Designing a nanobody against a DUF6916 domain-containing protein from Massilia

Target sequence: MLPTLDYAFFAERLHGFFAVAGHDGVTLTLSSVDQSAQQAPGGNSFSLLFRGPAQPALEQMTYMLDIPGSATFPLFIVPVGRDGDGMQYQAIFN

Starting nanobody, numbered sequentially along the chain: EVQLVESGGRLVRTGGSLRLSCAASGFTLSRYFTGWFRQAPGKEREVVAAIIWPGGTTWHADSVKGRFTISRDNAKNTVYLQMNSLKPEDTAVYYCAANNGNVSQTLDQFYWGQGTQVTVSS

This is the structural model for those sequences.
């Protein structure tokens, strides 16, 4: 079932877990849903930050994300940082 | 000028097989996320199978795993869906879609074909 991927969908799932299909045990945690910082002219922009394991590090790509028992959908993510707690990834909706 | 064209949909009997094709023009599929989606009458569109770049890793929805196989022929710039052991619940319009990820977006920003009808009779 493909959900509507909007601000409300992700806001409801803040700190939730998103499995990355085809990538052995890689699970992302939604750490941020930010709407107020990135309004483009004429747009309803928001951005997401995910945290994943330090290894493997995912490349900038569209992946199939799975919310267990709920939904599966494609999402383009960009690695934007690494620290002691793992990798961070961003998705931007314009 | 970007175009995706699905073909191969037809009426088949339960238990039958069918191969769908999605030919791309105006861009190169091998560098893109490419997937097959389907929409039955009165239902929401769902993702059926995908090829995930890099490496060409495939994914299949649980409802079709073991019956459907997505594949890609880079020389023909074409993605296929081999559908085996077809069931009446597989009846739907099948769409292919692609996104290179240059813009973070929802599905409405993917390139979509116009669809091909698959009907599975009992």
């Amino acid at each position: 079932m493909l959900p509507t991927l909007d601000y409300a969908f992700f806001a409801e799932r803040l700190h939730g877990f998103f499995a990355v299909a085809g990538h052995d045990g890689v699970t992302l945690t939604l750490s941020s849903v930010d709407q107020s910082a990135q309004q483009a002219p004429g747009g309803n922009s928001f951005s997401l930050l995910f945290r994943g394991p330090a290894q493997p590090a995912l490349e900038q790509m569209t992946y199939m994300l799975d919310i267990p028992g709920s939904a599966t959908f494609p999402l383009f993510i960009v690695p934007v940082g690494r620290d002691g707690d793992g990798m961070q990834y961003q998705a931007i909706f314009n | 000028e970007v175009q995706l064209v699905e073909s191969g949909g037809r009426l088949v009997r339960t238990g039958g097989s069918l191969r769908l094709s999605c030919a791309a023009s105006g861009f190169t599929l091998s560098r893109y996320f490419t997937g097959w989606f389907r929409q039955a009458p009165g239902k929401e569109r769902e993702v059926v199978a995908a090829i995930i770049w890099p490496g060409g890793t495939t994914w299949h929805a649980d409802s079709v795993k073991g019956r459907f196989t997505i594949s890609r022929d880079n020389a023909k710039n074409t993605v296929y869906l081999q559908m085996n052991s077809l069931k009446p619940e597989d009846t739907a319009v099948y769409y292919c879609a692609a996104n290179n990820g240059n813009v973070s977006q929802t599905l409405d920003q993917f390139y979509w074909g116009q669809g091909t009808q698959v009907t599975v009779s009992s």

All structures and binding effects described here are computed, not measured.

1. Q: The starting nanobody has no reliable placement on the target, and so no contacts to assign. What does I52→L + N102→R + S104→A, spanning CDR2 and CDR3, do to it? A: The modelled interface improves greatly, and this variant becomes the incumbent, the design on which further substitutions are made. L52 rests against target M61 and M64, while R102 grazes target F76. A104 lies against target F93 and forms a hydrogen bond with target I92, backbone to backbone. Leucine plausibly suits the two flexible, nonpolar methionines, but this comparison cannot divide the credit.

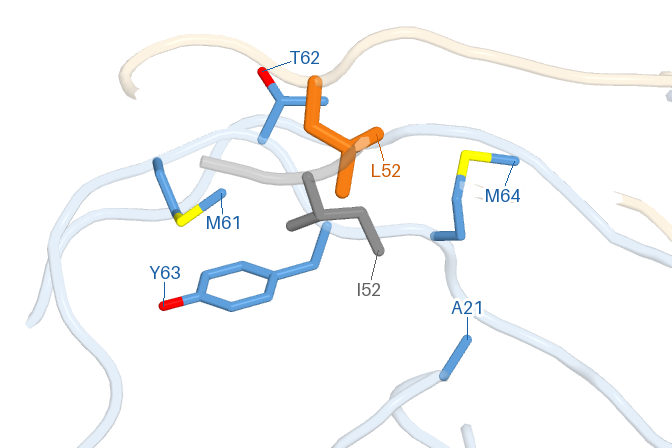
I52→L near target M61, T62, Y63 and M64, with the old side chain gray, the new one orange and the target residues blue. Dashes in these pictures mark polar contacts in a single prediction; the text goes by what most predictions agree on, which may be fewer bonds.

2. Q: Binder L52 meets the two target methionines, R102 skims target F76, and V103 skims target F76 and I92. How does L52→K + R102→N + V103→Y fare? A: It is predicted to bind far worse, and no dependable pose remains. A charged lysine beside the methionines is a plausible cause, though either CDR3 substitution could contribute.

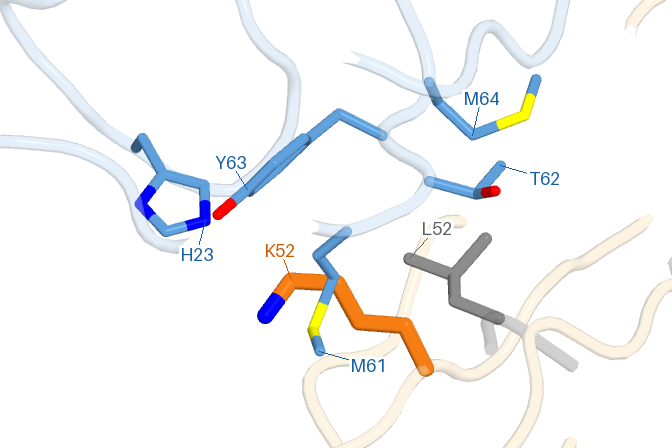
L52→K beside target H23, M61, T62, Y63 and M64.

3. Q: Next to binder L52 and its methionine contacts, W53 shares a backbone hydrogen bond with target T62 and leans on target F76, which R102 also brushes. What follows from L52→A + W53→L + R102→F? A: The modelled interface deteriorates sharply. The nanobody shifts, leaving only glancing contacts: A52 with target M61 and T62, L53 with target M61, and F102 with target Q60 and F76. Some packing appears elsewhere, but backbone bonds to target L2, T62 and I92 disappear. Shrinking two adjacent CDR2 side chains probably removes surface that holds the loop in place.

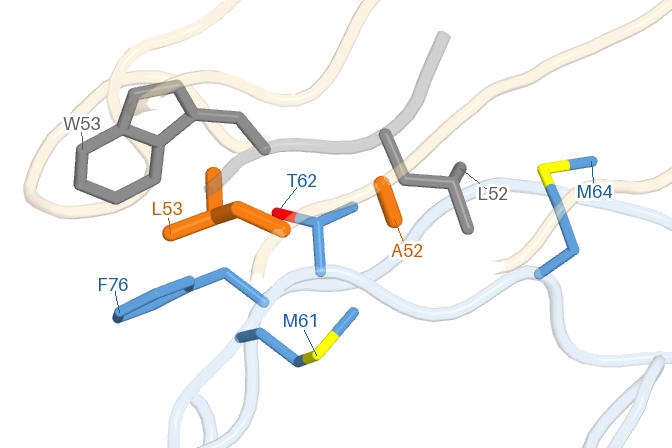
L52→A and W53→L with target M61, T62, M64 and F76.

4. Q: Binder L52 covers target M61 and M64, W59 covers target M64 and T72, and G101 lightly touches target T62 and F76. What about L52→N + W59→L + G101→V? A: The combination is computed to be very unfavorable, with no trustworthy placement. Target M64 is offered a polar partner and a smaller one, which may undo that patch. Valine may also restrict a CDR3 bend that glycine allows.

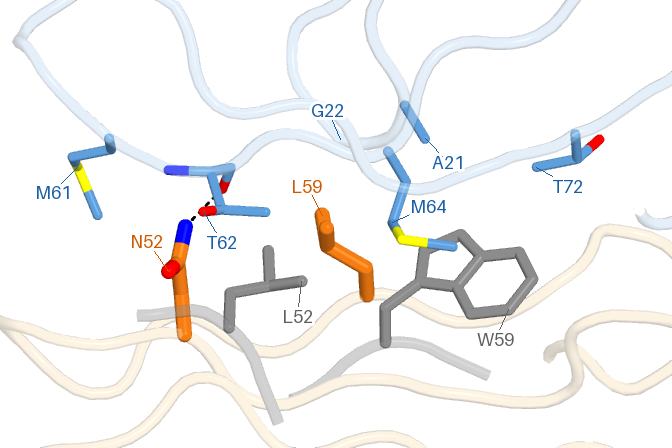
W59→L and L52→N near target A21, M61, M64 and T72.

5. Q: Binder P54 contacts target M61, A104 engages target I92 and F93, and F110 sits against target L5 and P74. What is the effect of P54→T + A104→M + F110→L? A: Predicted binding is much worse. In a shifted pose, T54 and L110 make no lasting contact, and M104 only brushes target Q60 and F76. Binder W53 gains packing but loses its bond to target T62. The proline and phenylalanine rings may fit their nonpolar partners better, or methionine may be too long for alanine's site.

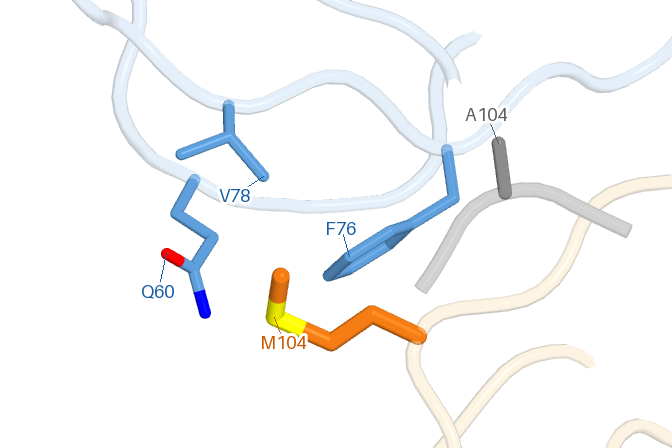
A104→M near target Q60, F76 and V78, with the old binder laid onto the new pose.

6. Q: In CDR3, T106 touches target L5, D6 and F93. What happens with T106→L alone? A: The modelled interface deteriorates. L106 keeps only target F93, and two backbone bonds go, from binder A104 to target I92 and from binder L107 to target T4. New packing elsewhere, on target A21 and L5, apparently does not compensate. Extra hydrophobicity by itself seems insufficient here.

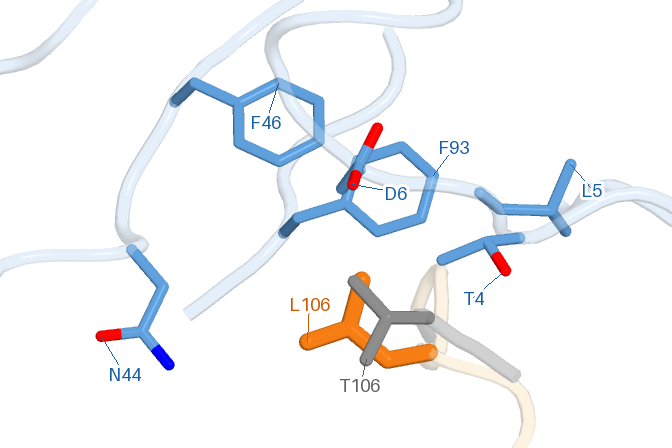
T106→L among target L5, D6, N44, F46 and F93.

7. Q: Binder A50 just reaches target M64, L52 contacts both methionines, and T106 meets target L5, D6 and F93. Where does A50→Y + L52→W + T106→H lead? A: This variant is predicted to bind far worse and cannot be placed with confidence. Two large rings may overcrowd the space around target M64, and the histidine's effect cannot be separated from theirs.

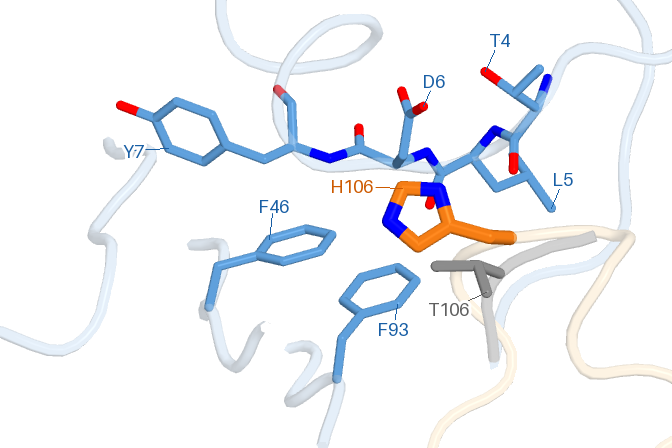
T106→H near target L5, D6, F46 and F93, with the variant laid onto the earlier design's pose.

8. Q: Binder W53 bonds to the backbone of target T62 and rests on target F76. How does the interface respond to W53→G? A: The substitution is computed to be strongly unfavorable. G53 merely grazes target M61, and both former interactions vanish, as does the bond from binder R45 to target L2, although binder Q105 picks up F76. Glycine could in principle make the same backbone bond, so tryptophan probably helps position the loop as well as burying surface.

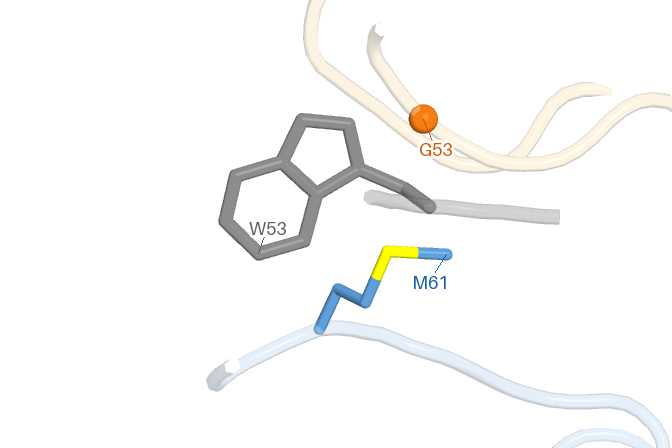
W53→G beside target M61, with the old binder laid onto the new pose.

9. Q: Within CDR2, A50 skims target M64, P54 meets target M61, and W59 lies across target M64 and T72. What comes of A50→V + P54→W + W59→H? A: The modelled interface deteriorates severely, leaving no reliable pose. Added bulk at 50 and 54, or a smaller and more polar ring at 59, could spoil the fit around the methionines.

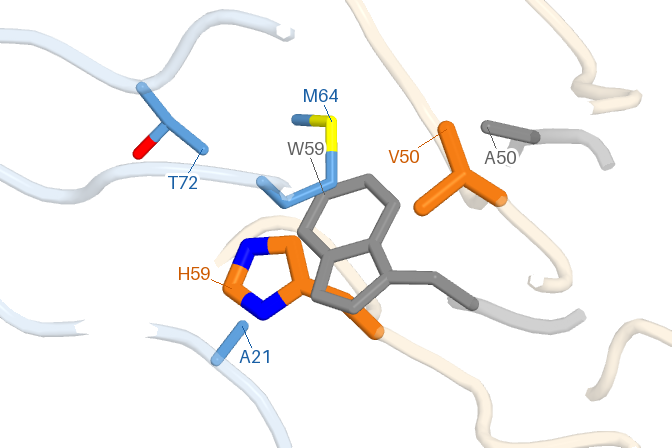
W59→H and A50→V with target A21, M64 and T72.

10. Q: Binder L52 sits against target M61 and M64. What does L52→I, a return to the starting residue, do? A: The nanobody is predicted to bind much worse. I52 contacts target Y63 and M64, the pose moves, and the backbone bonds from binder W53 to target T62 and from binder R45 to target L2 are lost. Leucine therefore matters in its own right. The isomers are similarly nonpolar, so shape is the likely reason, since isoleucine branches closer to the backbone.

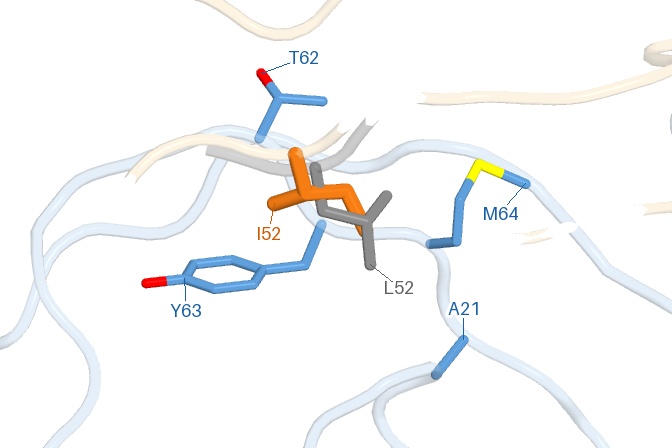
L52→I near target A21, T62, Y63 and M64, with the old binder laid onto the new pose.

11. Q: N100 in CDR3 has no persistent contact with the target. What is the result of N100→D? A: Predicted binding is about the same, and the incumbent stays. D100 also finds no steady partner, which probably explains why the charge is tolerated. Binder W53 loses its packing on target F76 without evident cost.

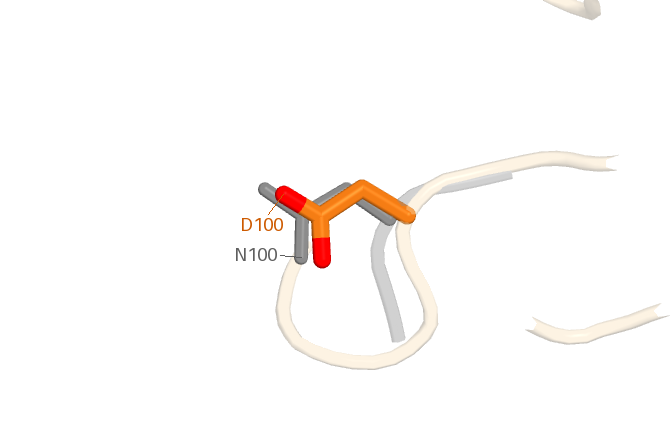
N100→D, with no target residue close enough to be drawn.

12. Q: Binder L107 lies against target L2 and T4 and shares a backbone hydrogen bond with the latter. How does L107→P turn out? A: It is computed to be roughly neutral and is not carried forward. Proline has no backbone NH, and the bond disappears, but its ring contacts target L2, T4 and L5. The backbone of binder G101 gains a bond to target T62, while interactions with target D6, F76 and I92 are lost. These changes appear to cancel.

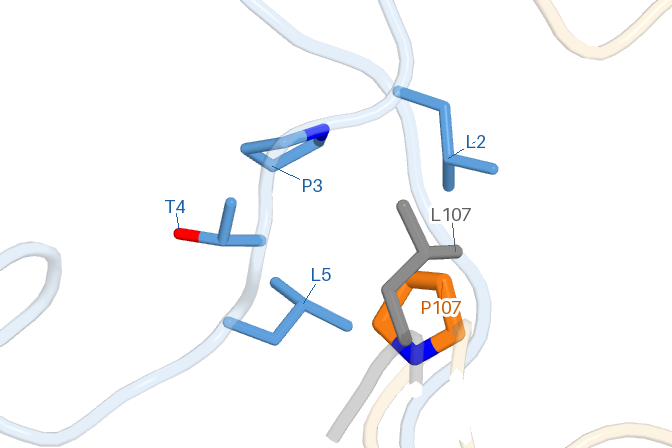
L107→P alongside target L2, P3, T4 and L5.

13. Q: Binder A50 brushes target M64, G101 brushes target T62 and F76, and L107 holds target L2 and T4. What does A50→I + G101→D + L107→I bring? A: Computed binding is far worse, with no credible pose. The small residues at 50 and 101 may occupy places with little spare room, although no contacts are available to confirm this.

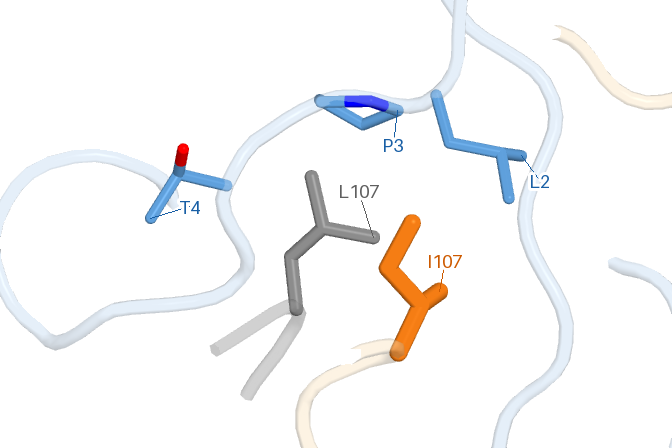
L107→I next to target L2, P3 and T4.

14. Q: Binder T106 still touches target L5, D6 and F93. What happens with T106→F? A: The modelled interface improves, and this variant becomes the incumbent. F106 nestles against target N44, F46, F93 and N94. Binder R102 and Q105 now press on target F76, and Q105 also bonds to its backbone. The backbone bonds to target I92 and T4 go, as they do with leucine, but the flat ring reaches more of the target. A large nonpolar aromatic beside two target phenylalanines probably repays that loss.

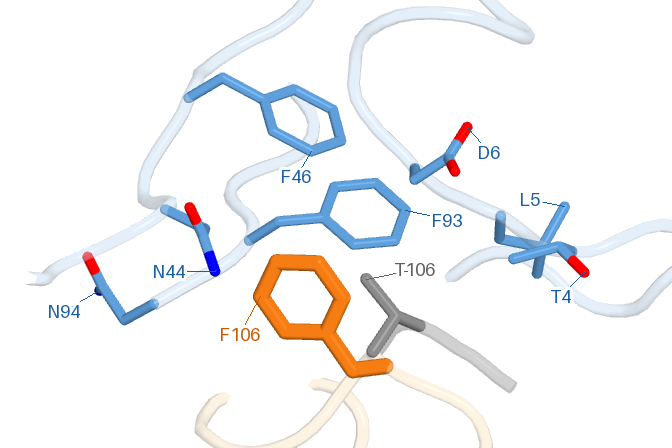
T106→F among target L5, D6, N44, F46, F93 and N94.

15. Q: In the new incumbent, A50 grazes target M64, G101 grazes target F76, and Q105 bonds to that residue's backbone while contacting both it and target F93. How does A50→L + G101→F + Q105→W compare? A: It is computed to be highly unfavorable, and the placement becomes uncertain. All three residues grow, so crowding is plausible, as is a cost for removing glutamine's hydrogen-bonding amide.

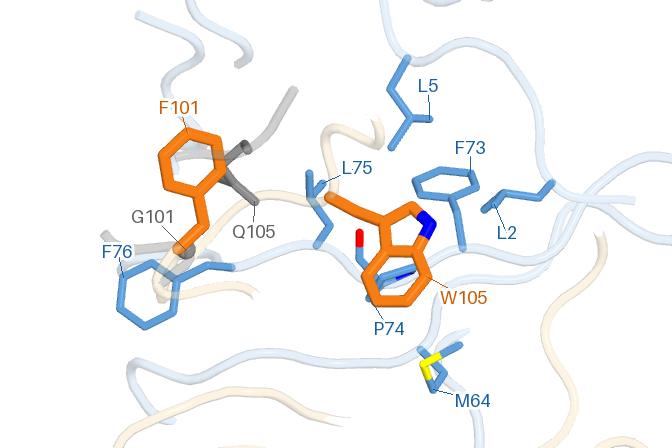
Q105→W and G101→F near target L2, L5, M64, P74 and F76, with the variant laid onto the earlier design's pose.

16. Q: Binder L52 remains against target M61 and M64. What does L52→Q do? A: The modelled interface deteriorates greatly. Q52 keeps target M61 and adds a hydrogen bond to the backbone of target T62, but gives up M64. Binder R45 and V47 also lose target L2 and T72, respectively. The polar bond seems a poor exchange for leucine's fit across both methionines.

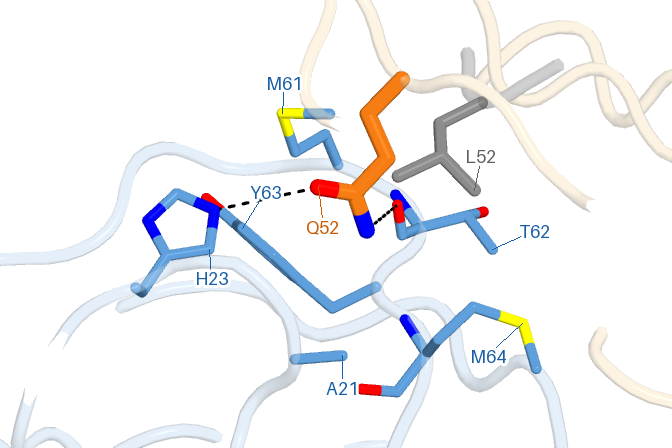
L52→Q beside target M61, T62, Y63 and M64.

The best design is variant 14, which carries I52→L + N102→R + S104→A + T106→F. Its interface is confidently modelled, and it is predicted to bind far better than the starting nanobody.

Final sequence: EVQLVESGGRLVRTGGSLRLSCAASGFTLSRYFTGWFRQAPGKEREVVAAILWPGGTTWHADSVKGRFTISRDNAKNTVYLQMNSLKPEDTAVYYCAANNGRVAQFLDQFYWGQGTQVTVSS

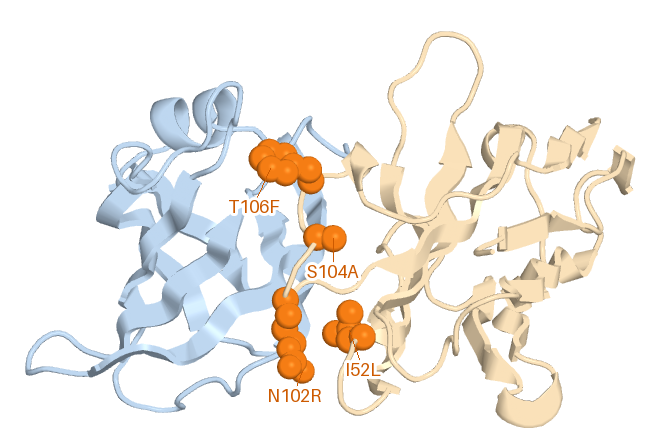
The final complex, with the target pale blue, the binder pale orange and the side chains that differ from the start as orange spheres.

The predictions favor a binder that covers this target's nonpolar strand residues with closely fitting side chains. In CDR2, that means leucine at 52 across target M61 and M64, and tryptophan at 53 beside target T62 and F76. Single substitutions support both choices. Binder F33, V47, P54 and W59 extend the coverage of the methionines, though their individual worth is untested.

In CDR3, the predictions favor phenylalanine at 106, against target F46 and F93, over threonine or leucine. Around it, binder R102 and Q105 engage target F76, Q109 bonds to the backbone of target N94, and F110 covers target P74. Binder F37, R45 and L107 hold target L2. Aspartate at 100 and proline at 107 are tolerated without predicted gain, at least alongside T106.

The substitutions to avoid are isoleucine or glutamine at binder position 52 and glycine at 53. Enlarging binder A50 or G101 also looks risky, although that evidence comes only from combined substitutions. Against this target, the predictions favor nonpolar side chains of a matching shape over hydrophobicity alone.